Student: The target is an Fe2OG dioxygenase domain-containing protein from Basidiomycota.

Target sequence: MHHPYPEVLVEIQEVLETVLGMQFNHVMLNRYEDGGVSIGRHSDTLENKVIASISLGAERQFIFRPREKSAAEPIKLRPADGSLLVMQGDTQVNWKHEIPREPSIKRGRISLTFRQIYA

Starting minibinder: QLLYLEAYIYNPDAGLTVYLFALPRNEVVRKILDRLDKIAELLFKKAKEKGKKKKKDEDEPEDGDNEQIQLVEDPYEGRRQLRIRFRATKR

Backbone model:
């Protein structure tokens, strides 16, 4: 049975599965219309400990913060258009991440976040 | 065809493992990314026109194998992030 995804999403998921040696069964697309749109600190759910996210459009700051402040310093990244962020291991257990506001950014951003969840 | 590693952040004591790759800049990948961008923009345009999660236009899903469209308020500013979710049947 084919997935209920549009064809291009099936194609990119299969490429990611091949390149990363993993399986995914879920993709979530998020749209940030401009820099005024943000997402606060959170962690993603984990069922097979790997989350892969493609960024399209405007670069936005992406910050990892440890849940336990004394464990490490925050890590700041800025994923470019056409980049792939892969989070593995205990990252979602021990860290939160966010995309803060950047009012000067007027372009939109879309992320495609792939993961495997149990039914 | 190959991923270019831009950053690798590994801190086993703090439980962090993160890779940031640049996708190849060749013509094949560029075309795939352009198709993704166009399809994603169309999906979000369709979602915005409905104003709510679309439940029943083509066929109503029976098993929860459905497209889910959510508008998520930004709790700090009232600006909306749009989400679209797809789940495959078990592989």

All structures and outcomes here are computed, and none has been tested experimentally.

What happens in the first trial, changing the binder's arginine 87 to asparagine?

Tutor: It performs on par with the start in silico, so the start remains the running best. This loop arginine rests against target Ile117, whereas asparagine only grazes it and its surroundings. That contact appears dispensable.

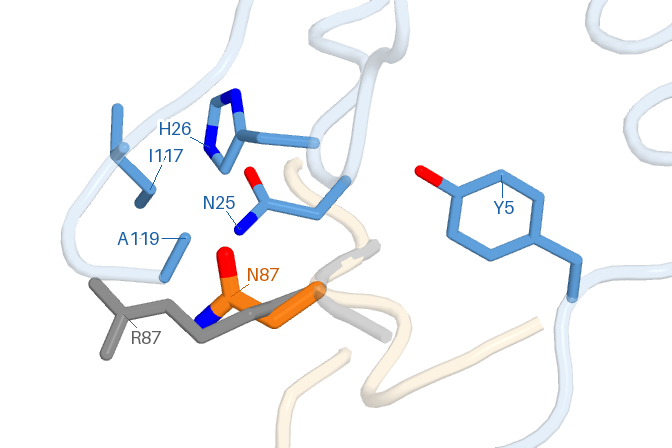
Arginine 87 (gray) to asparagine (orange), with target residues in blue, including Asn25, His26 and Ile117. In every panel, a dashed line is a polar contact in that particular model; the text follows the consensus of the predictions, so the two can differ.

Student: And arginine 85 to histidine, in the same loop?

Tutor: Predicted stability is essentially unchanged. Histidine keeps the contact with target His26, adds Met28 and removes a positive charge near target Arg115, yet earns no advantage.

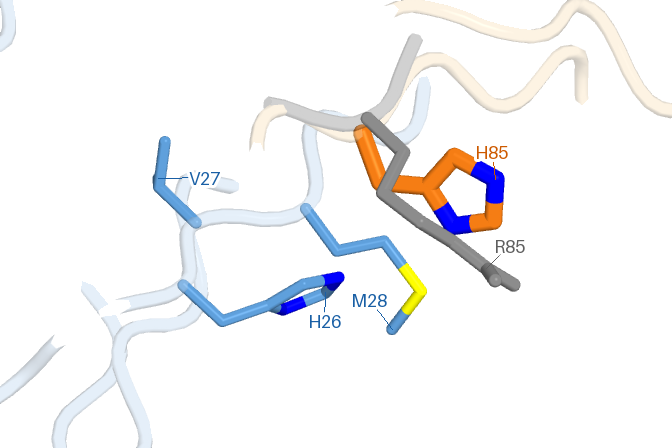
Arginine 85 to histidine, with target His26, Val27 and Met28.

Student: What about tyrosine 19 to valine?

Tutor: It underperforms by a wide margin in silico. On the binder's second strand, tyrosine forms backbone hydrogen bonds with target Val86 and lies against Val86 and Gln88. With valine, no reliable binding arrangement emerges. The smaller side chain may cover too little surface to support this strand pairing.

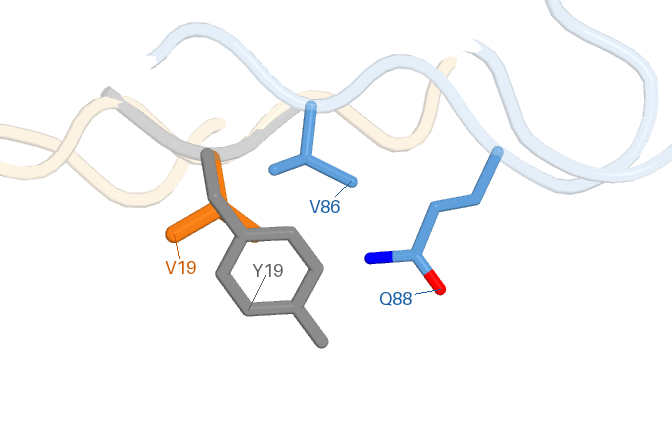
Tyrosine 19 to valine, with target Val86 and Gln88.

Student: How does arginine 91 to lysine fare?

Tutor: The predictions call it even. The terminal arginine forms a salt bridge with target Glu17, while lysine finds no lasting partner. Such a bridge on a chain end probably contributes little.

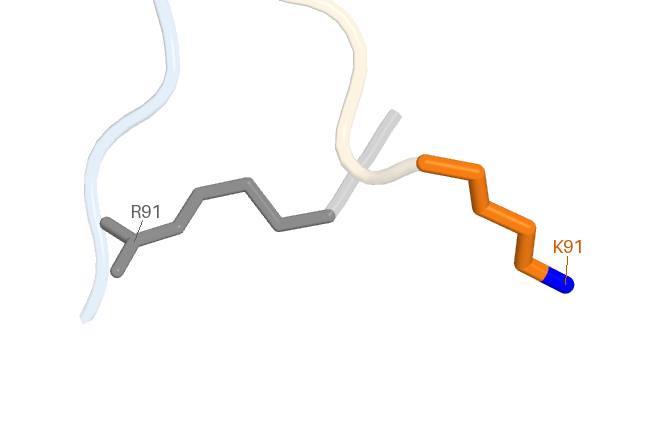
Arginine 91 to lysine, with the old binder overlaid on the new pose.

Student: Suppose leucine 3 to valine, arginine 80 to lysine and isoleucine 84 to leucine come together?

Tutor: They tie with the start in silico. Loop residue 3 still touches target Val19, strand residue 80 still skims target Val37, and loop residue 84 keeps its backbone pairing with target Leu29. Similar side chains do similar jobs.

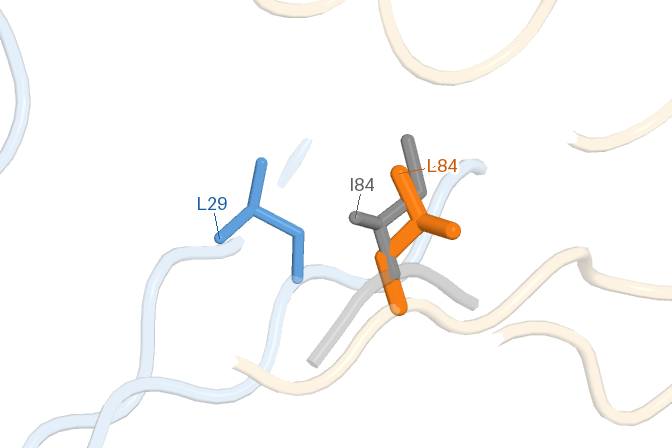
Isoleucine 84 to leucine, with target Leu29.

Student: What of threonine 17 to aspartate, arginine 25 to lysine and arginine 83 to threonine?

Tutor: This set is predicted to stabilize the complex and becomes the running best. On the second strand, Asp17 keeps the backbone bonds to target Gln88 and Thr91 and adds a hydrogen bond to Gln88. On the fourth, Thr83 stays against target Met28 and gains a hydrogen bond to Asn30. Loop residue 25 has no consistent contact either way. The new bonds may help, but no single change can take the credit.

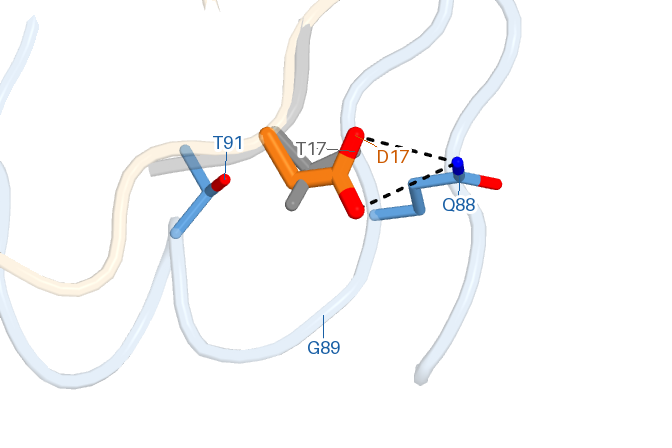
Threonine 17 to aspartate, with target Gln88, Gly89 and Thr91.

Student: Building on that, leucine 3 to methionine?

Tutor: No clear difference is predicted. Methionine keeps target Val19 and also reaches Leu84, so this position seems to accept several hydrophobic side chains.

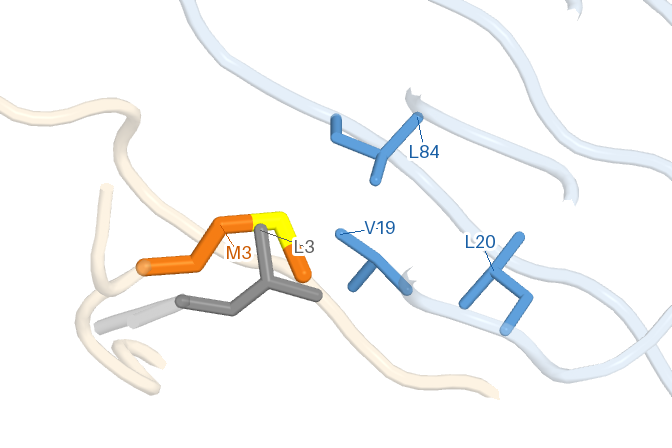
Leucine 3 to methionine, with target Val19, Leu20 and Leu84.

Student: And aspartate 17 to arginine, leucine 20 to isoleucine and phenylalanine 86 to arginine?

Tutor: Together they match the running best in silico and are not kept. Arg17 retains the backbone bonds but loses the extra bond to target Gln88. Strand residue 20 stays on target Leu85, trading Pro79 for Leu77. Loop residue 86 leaves the interface, and the binder repositions. Opposing effects could be cancelling.

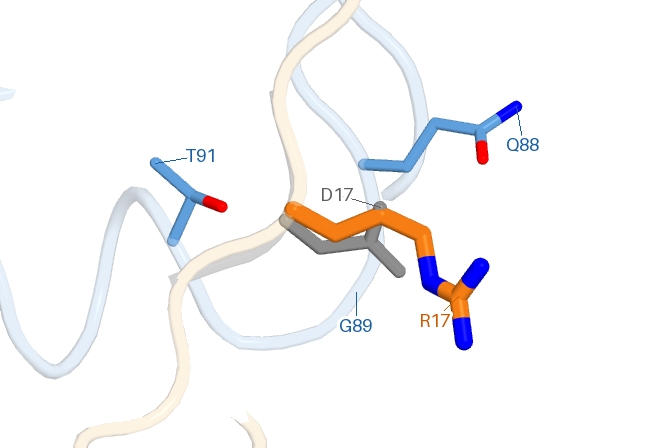
Aspartate 17 to arginine, with target Gln88, Gly89 and Thr91.

Student: What does phenylalanine 86 to arginine do alone?

Tutor: It outperforms in silico, giving a new running best. Phenylalanine sits among target Tyr5, Pro6, Leu9, Val27 and Leu29 and pairs with Val27's backbone. Arginine gives all this up, and the binder settles differently: its Leu36 meets target Ile12, and its Asp65 forms a salt bridge with target Arg101. A charge suits that greasy patch poorly, so the gain presumably comes from the rearrangement. The previous trial's other changes apparently offset it.

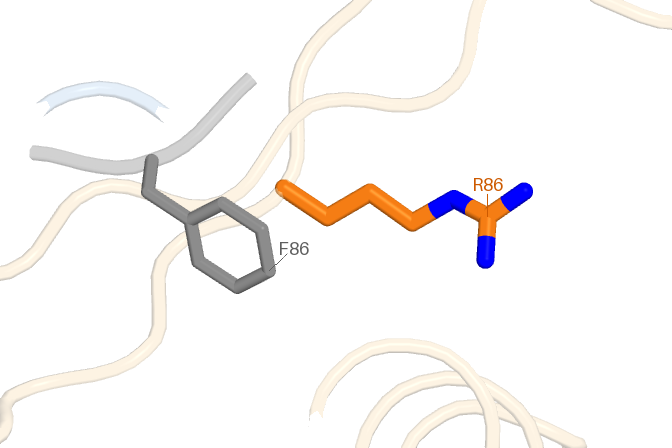
Phenylalanine 86 to arginine, with the old binder overlaid on the new pose.

Student: With Arg86 in place, how about proline 24 to aspartate?

Tutor: The change is predicted to stabilize the complex and is carried forward. This loop proline has no persistent target contact, but aspartate forms a backbone hydrogen bond with target Gly82. Unlike proline, it has an amide hydrogen to donate, which may outweigh lying near the negative target Asp81. The binder's Ile32 and Leu33 also gain contact with target Ile12.

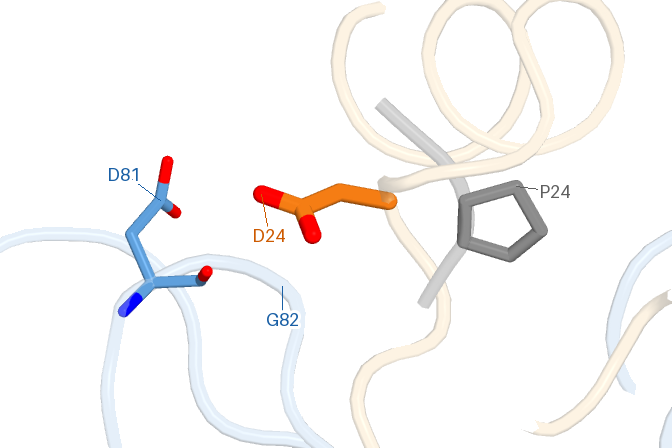
Proline 24 to aspartate, with target Asp81 and Gly82.

Student: And arginine 80 to glutamate?

Tutor: It holds level in silico. Arginine now lies against target Tyr5. In a rearranged complex, glutamate instead makes backbone bonds and a salt bridge with target Arg31. However, it nears the negative target Glu33, and binder Asp65 loses its bridge to target Arg101, so the exchange may balance out.

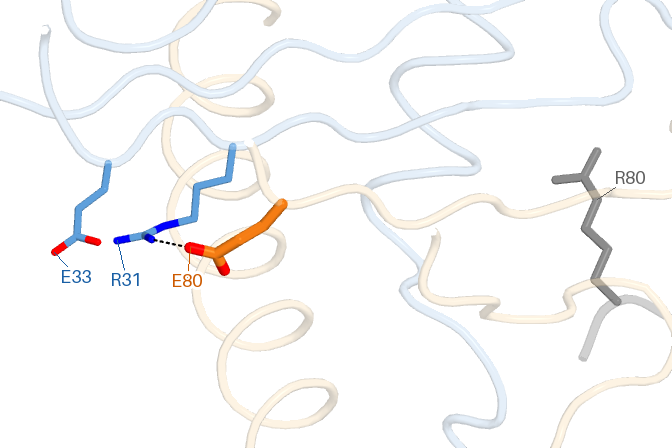
Arginine 80 to glutamate, with target Arg31 and Glu33.

Student: What comes of phenylalanine 21 to tyrosine?

Tutor: The effect is predicted to be neutral. Both strand residues pair with the backbone of target Leu84 and cover Leu84 and Val86. The added hydroxyl finds no new partner.

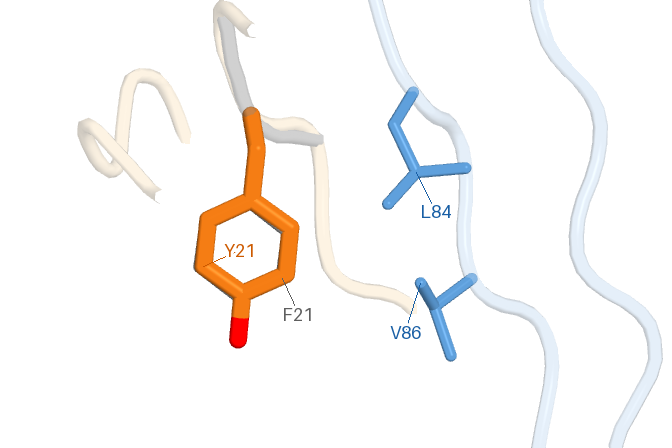
Phenylalanine 21 to tyrosine, with target Leu84 and Val86.

Student: How about leucine 20 to glutamate, phenylalanine 44 to leucine and glutamate 73 to leucine?

Tutor: The combination is predicted to destabilize the complex. Glu20 loses target Pro79 and places a charge against Leu85. On the helix, Leu44 keeps target Leu29 and Arg31 but trades Asn30 for Ile110. On the third strand, Leu73 retains its pairing with target Asn25 and adds Tyr5. The charge on a hydrophobic surface is a plausible culprit, though it is not isolated.

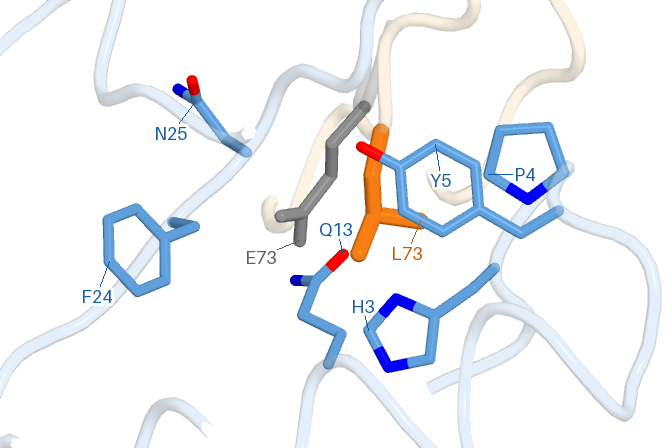
Glutamate 73 to leucine, with target residues including Tyr5, Phe24 and Asn25.

Student: And arginine 35 to isoleucine?

Tutor: This one underperforms the running best in silico. The helix arginine leans on target Val8 and forms a salt bridge with Glu11, and isoleucine does neither. Length and positive charge probably both matter here.

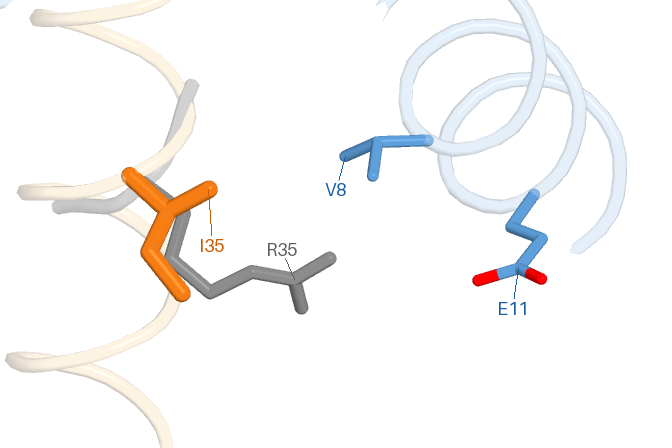
Arginine 35 to isoleucine, with target Val8 and Glu11.

Student: What happens with leucine 71 to tyrosine?

Tutor: Predicted stability stays about the same. This third-strand leucine occupies much of Phe86's former site, touching target Tyr5, Leu9 and Val27 and pairing with Val27's backbone. Tyrosine holds none of these, and the contacts do not explain why that costs so little.

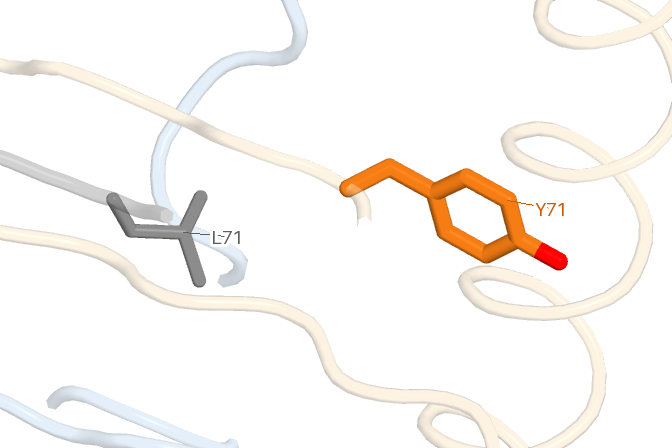
Leucine 71 to tyrosine, with the old binder overlaid on the new pose.

Student: And alanine 88 to arginine?

Tutor: It neither outperforms nor underperforms in silico. In this arrangement, neither side chain at this loop position engages the target consistently.

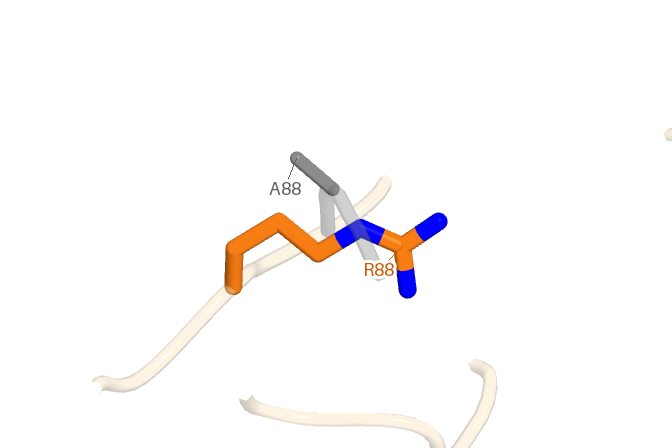
Alanine 88 to arginine, with the old binder overlaid on the new pose.

Student: Which design is best overall?

Tutor: The one from the proline 24 to aspartate trial, carrying Asp17, Asp24, Lys25, Thr83 and Arg86. It far outperforms the start in silico, with a confidently predicted interface.

Its sequence: QLLYLEAYIYNPDAGLDVYLFALDKNEVVRKILDRLDKIAELLFKKAKEKGKKKKKDEDEPEDGDNEQIQLVEDPYEGRRQLTIRRRATKR

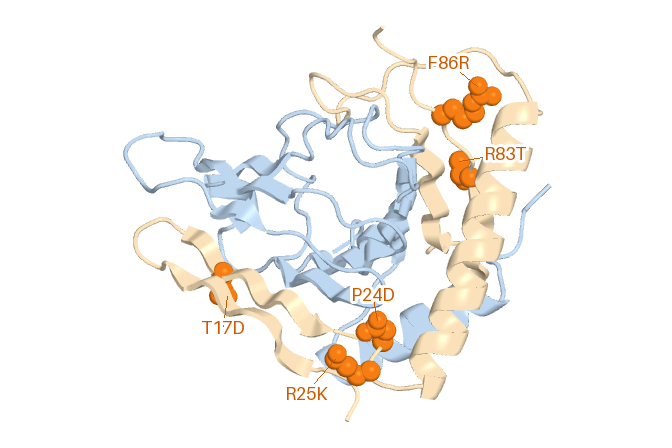
The final complex, with the target pale blue, the binder pale orange and side chains that differ from the start as orange spheres.

Student: So what does this target want from a binder?

Tutor: The predictions favor backbone pairing along two target strands, with a helix covering hydrophobic surface. Binder residues 15 to 24 follow the target from Thr91 back to Gly82. They favor tyrosine over valine at 19, hydrophobic residues at 18 and 20, an aromatic at 21, and aspartate over proline at 24. Aspartate also fits at 17.

Binder residues 67 to 73 pair with target Arg31 back to Asn25, a stretch that residues 82 to 88 hold at the start. Arginine at 86 appears to favor this switch. On the helix, Leu33, Leu36 and Ile39 cover a patch including target Val8, Ile12 and Leu56, while Arg35 reaches target Glu11.

The predictions argue against shrinking Tyr19, removing Arg35's long, charged side chain and, less certainly, placing a charge at 20. An extra contact alone does not guarantee a better predicted complex.